User: How can a nanobody cover exposed hydrophobic side chains on strands and loops while accommodating the lysines beside them? The target is an FlgD Ig-like domain-containing protein from a Gemmatimonadota bacterium.

Target: MREDDPPKGFKLEQNYPNPFNPETRIPFTLDESLFEDGEPPAVSIRIFNILTQYVASPVALRVPGGDRLPVLQMEYPAPGRYEAYWDGRDRNGNLVASGIYLVQMTVGGKKDFIKMFVTK

Starting nanobody: QVQLQESGGGLVQAGGSLRLSCAASGSVSSIDTMGWYRQAPGKQRELVAAITGGGRTIYANSVKGRFTISRDNAANTVYLQMNSLKPEDTAVYYCNVVKIRLTEDNFSYWGQGTQVTVSS

Predicted starting complex, target first:
Amino acid sequence: MREDDPPKGFKLEQNYPNPFNPETRIPFTLDESLFEDGEPPAVSIRIFNILTQYVASPVALRVPGGDRLPVLQMEYPAPGRYEAYWDGRDRNGNLVASGIYLVQMTVGGKKDFIKMFVTK
Amino acid sequence: QVQLQESGGGLVQAGGSLRLSCAASGSVSSIDTMGWYRQAPGKQRELVAAITGGGRTIYANSVKGRFTISRDNAANTVYLQMNSLKPEDTAVYYCNVVKIRLTEDNFSYWGQGTQVTVSS
Repeated sequence: MREDDPPKGFKLEQNYPNPFNPETRIPFTLDESLFEDGEPPAVSIRIFNILTQYVASPVALRVPGGDRLPVLQMEYPAPGRYEAYWDGRDRNGNLVASGIYLVQMTVGGKKDFIKMFVTK
Repeated sequence: QVQLQESGGGLVQAGGSLRLSCAASGSVSSIDTMGWYRQAPGKQRELVAAITGGGRTIYANSVKGRFTISRDNAANTVYLQMNSLKPEDTAVYYCNVVKIRLTEDNFSYWGQGTQVTVSS
């Protein structure tokens, strides 16, 4: 029996502001259990539109060596609460359309999700 | 599986009104957010309005003040009251519902669409 609940050891929190125009912060937590083996967890955060197309990844805030880089396989140094930042732009630099967007956080093959509302 | 049935589209003169309805059936307990997107020929599908189970609404700027979204949770039905219609509102209007449990592969359901045509 497979459990469909969000992956254990981390949690994606509701973005703020929500709705937003054009920018938002996406909080998440990393539990101590992810650090028990002494290897820093690698985190990916991906944003998809209502048609399930990949749009962008938010950038890391206040992460040594990773500040303002997209959160893609980014190693985090310690447990705690962090934020990622999204300026509301796709990978081509264009502001995305108003609508509902899915945020996927992935750590160690496990996933957690929220939805965000972009309004202009 | 959730099935969505739109109704209420048609031809109307500019300045007129239409009311769209979308009734959900099937696994309706899985529904969180209901709403409307529209697509005109040669354009990308865009948000019109959305409403959460708790009653929070968002609107595209182009329809604020003219369109009102509402929801009957007992009937699992979302409505779009469209007043002061303009020719640029001409499009196929799609009902959309976003699931409580989100996945990267499928986080929403779509209706088949209903045509709205606004003549000058």

Reply: It has to match that shape without burying unpaired charges. The structures and binding effects here are computed estimates that still need experimental testing. Numbering is sequential along each chain, not an antibody scheme.

User: Imagine the starting binder with I58S and L102N. How would its affinity compare?

Reply: Predicted affinity is far lower, so the start stays. In CDR2, I58 rests on target P19 and F117; in CDR3, L102 meets target L102, F113 and I114. The mutant has no reliable pose. Lost hydrophobic packing may explain this, but neither change is isolated.

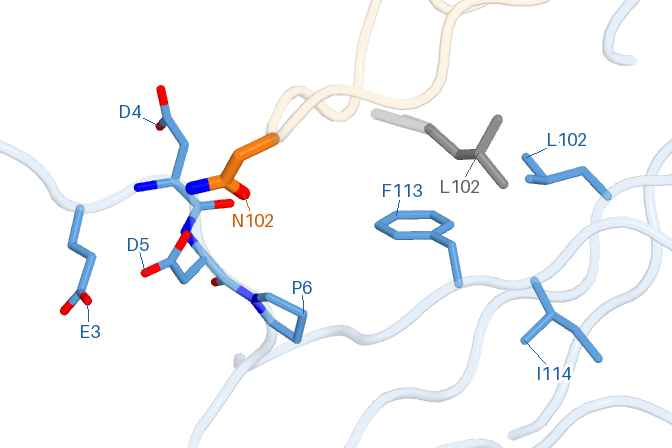
L102N overlaid on the earlier pose near target L102, F113 and I114, with the old side chain gray, the new orange and target residues blue. Here and below, any dashes link polar atoms that lie close in one sampled model; a bond that most other predictions lack is treated as absent in the text.

User: Do R56Q and F107N compromise recognition?

Reply: No, predicted recognition is about the same, and neither is kept. In CDR2, position 56 trades a hydrogen bond to the target's N18 backbone for packing against P19 and F117. In CDR3, position 107 keeps target L102 but loses I50 and T52. The effects might offset each other.

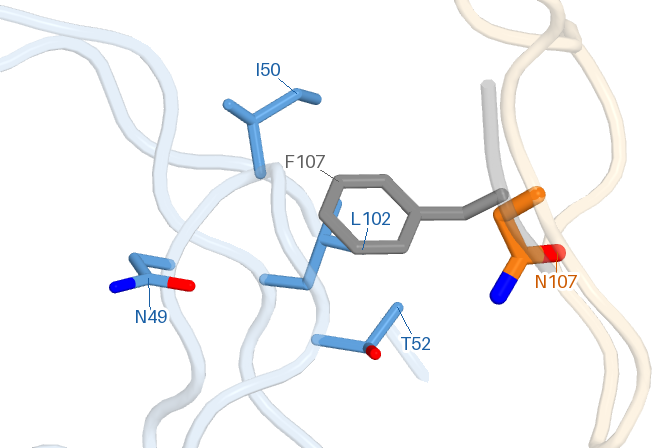
F107N near target I50, T52 and L102.

User: Which way do L102F and E104R shift affinity?

Reply: Upward in the prediction, making this the best design so far. F102 retains the leucine's contacts and adds target K115. Nearby in CDR3, position 104 exchanges a salt bridge with target K111 for packing against F48 and L102. The ring and arginine's long chain may cover this surface better, though they share the credit and other contacts also shift.

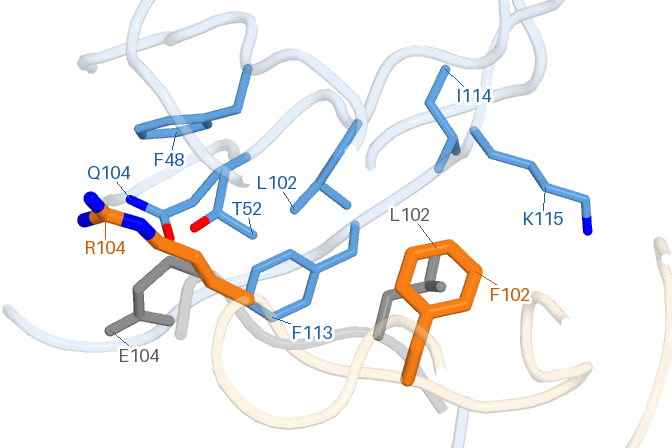
L102F and E104R near target F48, L102, F113 and K115.

User: How would a version with I100S compare?

Reply: Expected affinity is comparable, and the change is dropped. Neither side chain at this CDR3 position contacts the target consistently.

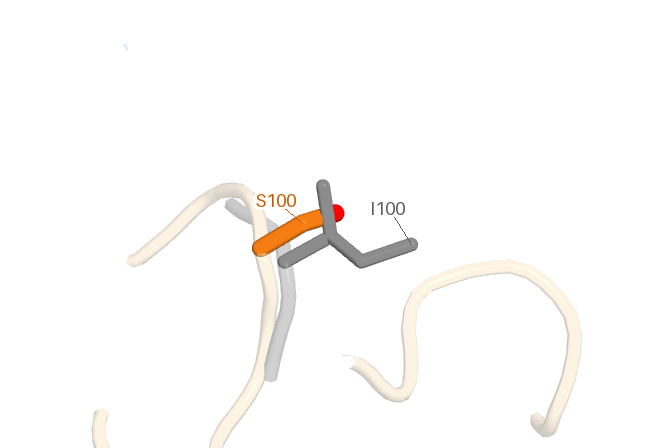
I100S, with no target residue close enough to draw.

User: Does T57A compromise recognition?

Reply: No, modelled recognition is essentially unaffected. Neither residue at this CDR2 position holds a target contact. Binder N61 gains a hydrogen bond to the target's K120 backbone, but T57 stays.

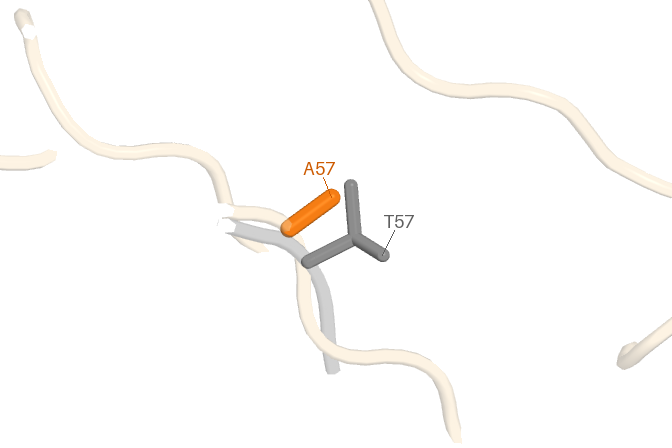
T57A, with no target residue in drawing range.

User: Predict the direction for F107R with S108A.

Reply: Sharply downward in predicted affinity, so both are discarded. In CDR3, F107 lies against target I50, L102 and K115, while S108 only grazes I50. The mutant cannot be placed confidently. Arginine may suit hydrophobic surroundings beside a lysine poorly, but its effect is not isolated.

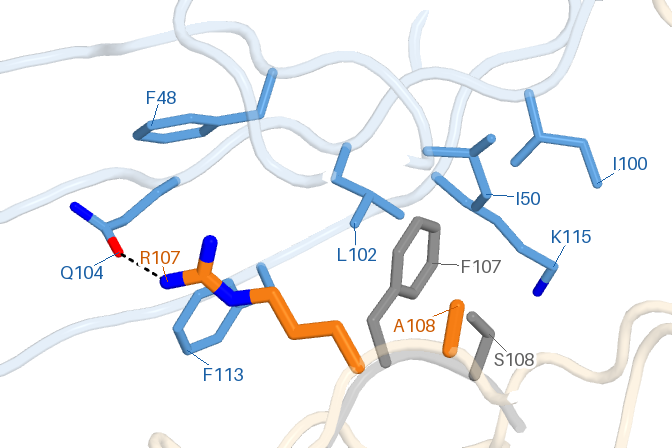
F107R and S108A near target I50, L102 and K115.

User: Suppose only T33I is added. How does affinity compare?

Reply: It is computed to be much lower, so T33 stays. This CDR1 threonine touches target I100, and the mutant has no dependable pose. Isoleucine may be too bulky here, despite the hydrophobic neighbor.

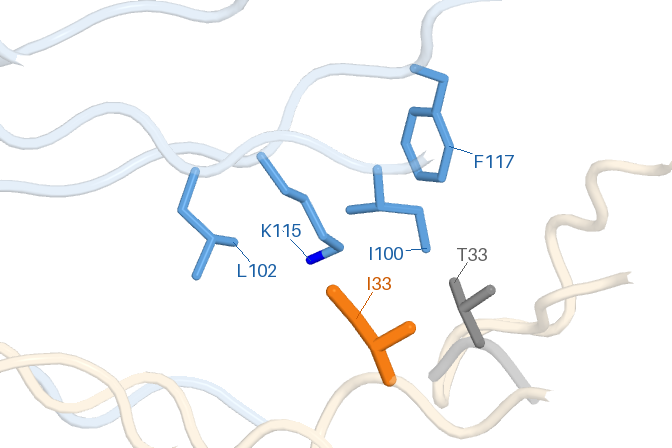
T33I near target I100 and F117.

User: Does S108P compromise recognition?

Reply: No, predicted recognition improves, and P108 joins F102 and R104 in the best design so far. Proline sits against target I50, which serine only brushed, and may also steady CDR3. Among other shifts, framework Y37 regains a hydrogen bond to the target's I100 backbone, while binder N96 leaves target I50.

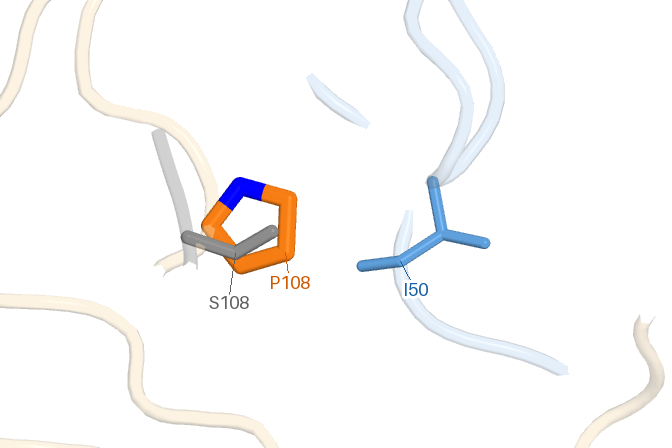
S108P beside target I50.

User: Which way does F107I move affinity?

Reply: Steeply downward in the model, so F107 stays. Its ring spans target I50, I100 and L102, whereas isoleucine reaches only target T52. Binder F102 also loses target F113 and I114. Hydrophobicity alone seems insufficient. Since asparagine was tolerated alongside R56Q in the starting design, the ring's importance may depend on the surrounding residues.

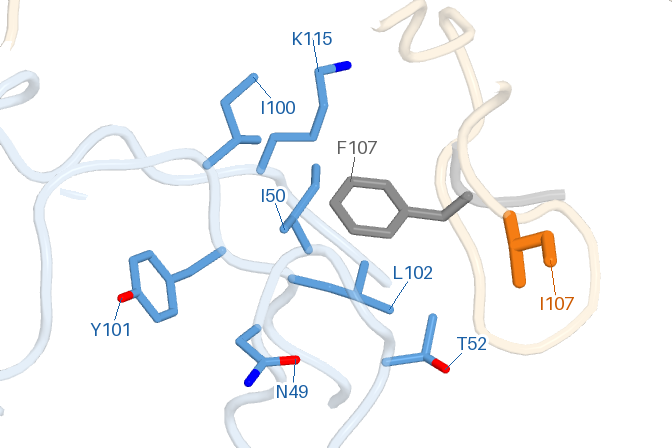
F107I near target I50, T52, I100 and L102.

User: Imagine F102D together with R104N. How would that compare?

Reply: Expected affinity is far lower, and neither is kept. F102 covers target L102 and F113 through K115; R104 touches target F48 and hydrogen-bonds to the target's T52 backbone. Neither replacement maintains a contact, suggesting that this short, polar pair cannot cover the patch.

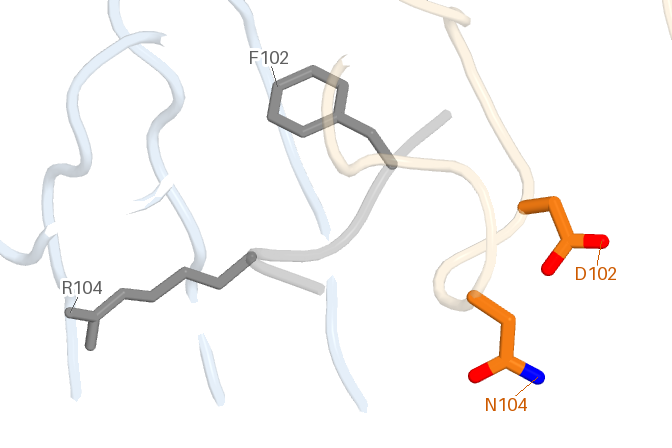
F102D and R104N with the old binder overlaid on the new pose and no target residue close enough to draw.

User: Does R104D alone compromise recognition?

Reply: Yes, predicted recognition weakens, so R104 stays. Aspartate gives up target F48 and T52 for a hydrogen bond to Q104, a salt bridge with K111 and packing against F113. These apparently fail to compensate, perhaps because exposed polar contacts compete with water.

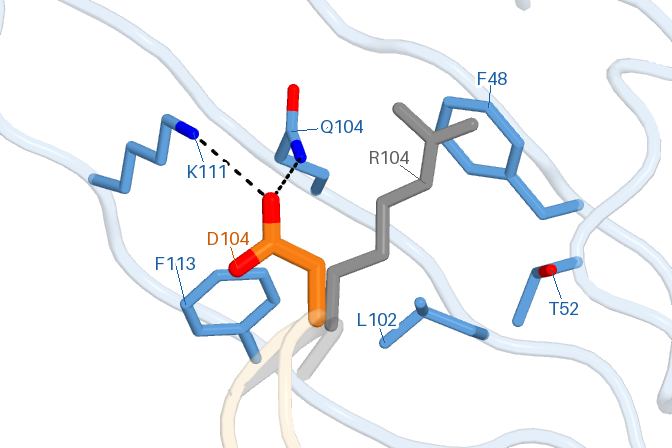
R104D near target F48, T52, Q104, K111 and F113.

User: Predict how T103E shifts affinity.

Reply: Strongly downward, by the computed estimate, so T103 stays. This CDR3 threonine leans on target F113, and the mutant has no trustworthy pose. Placing a carboxylate against that ring could be costly.

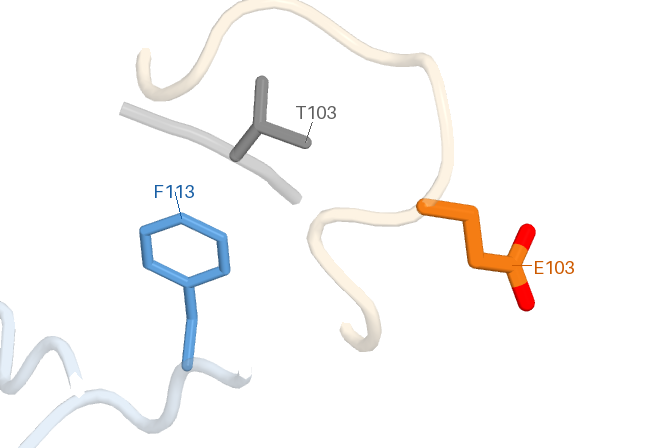
T103E overlaid on the earlier pose beside target F113.

User: How would a version differing only by R56N compare?

Reply: Predicted affinity is roughly unchanged, and R56 is retained. Asparagine loses both the hydrogen bond to the target's N18 backbone and the contact with P19, suggesting that they contribute little.

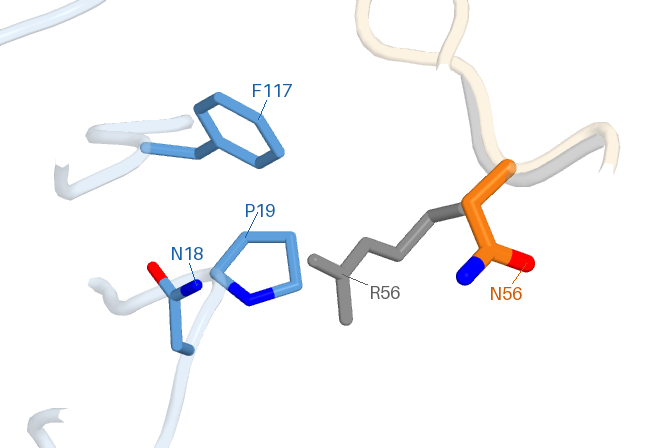
R56N near target N18, P19 and F117.

User: Do F107G and P108K compromise recognition?

Reply: Yes, severely in the prediction, so both are rejected. The ring covering target I50, I100 and L102 disappears along with the proline against I50, and no reliable pose emerges. Lost packing and a looser loop could both contribute.

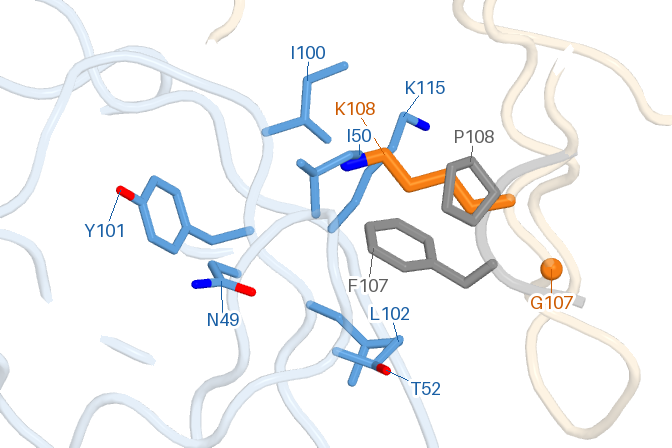
F107G and P108K overlaid on the earlier pose near target I50, I100 and L102.

User: Which way do T103E and P108E move affinity?

Reply: A large drop is predicted, and neither carries forward. Glutamates replace residues touching target F113 and I50, leaving the pose uncertain. T103E alone already fares very poorly, so this says little about P108E.

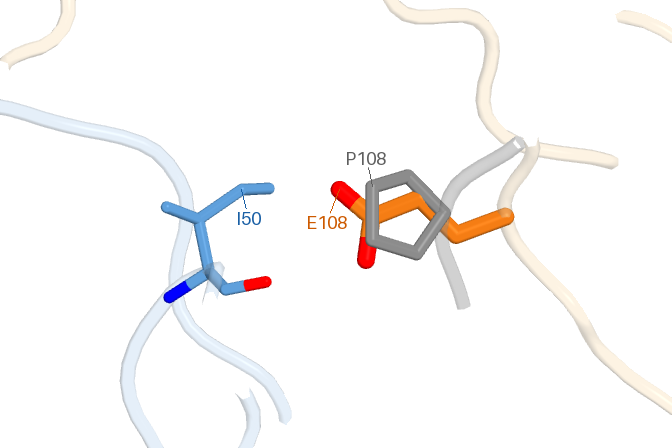
P108E overlaid on the earlier pose beside target I50.

User: Imagine D32S with R56Y. How would affinity compare?

Reply: Modelled affinity is far lower, so neither is adopted. In CDR1, D32 forms a salt bridge with target K115, while R56 meets target N18 and P19. The mutant has no convincing placement. Tolerance of R56N makes the lost salt bridge a plausible cause, but tyrosine's bulk could also interfere.

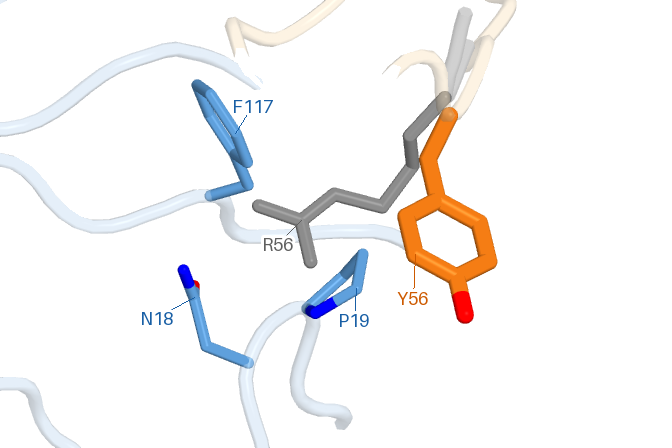
R56Y overlaid on the earlier pose near target N18, P19 and F117.

User: Which design is best overall?

Reply: The one carrying L102F, E104R and S108P. It is predicted to bind far better than the start, with a confidently modelled interface.

Final nanobody: QVQLQESGGGLVQAGGSLRLSCAASGSVSSIDTMGWYRQAPGKQRELVAAITGGGRTIYANSVKGRFTISRDNAANTVYLQMNSLKPEDTAVYYCNVVKIRFTRDNFPYWGQGTQVTVSS

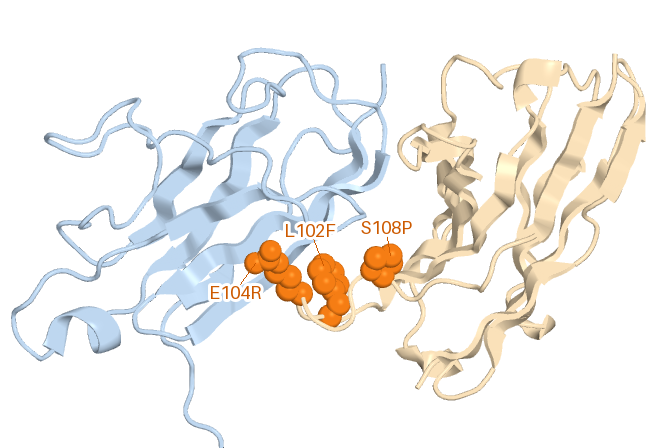
The whole final complex, with the target pale blue, the binder pale orange and side chains that differ from the start as orange spheres.

User: What does this target want from a binder?

Reply: The predictions favor a CDR3 that closely covers the hydrophobic face. That means aromatic F102 against target L102 and F113 through K115, and, in this loop, aromatic F107 across target I50, I100 and L102. They also favor small, uncharged T103 against target F113, long R104 reaching target F48, and rigid P108 against target I50.

Around that core, the favored model keeps T33 small and acidic D32 paired with target K115. Hydrophobic I58 covers target P19 and F117, while framework Y37 and W110 meet target I50. The evidence for D32 and I58 comes from paired changes, and the framework contacts are untested. Binder positions 56, 57 and 100 tolerate the smaller residues tried.

The predictions argue against isoleucine at 33 or 107, acidic residues at 103 or 104, and short polar residues at 102 and 104 together. On this surface, they favor a well-fitted shape over simply adding hydrophobicity or another salt bridge.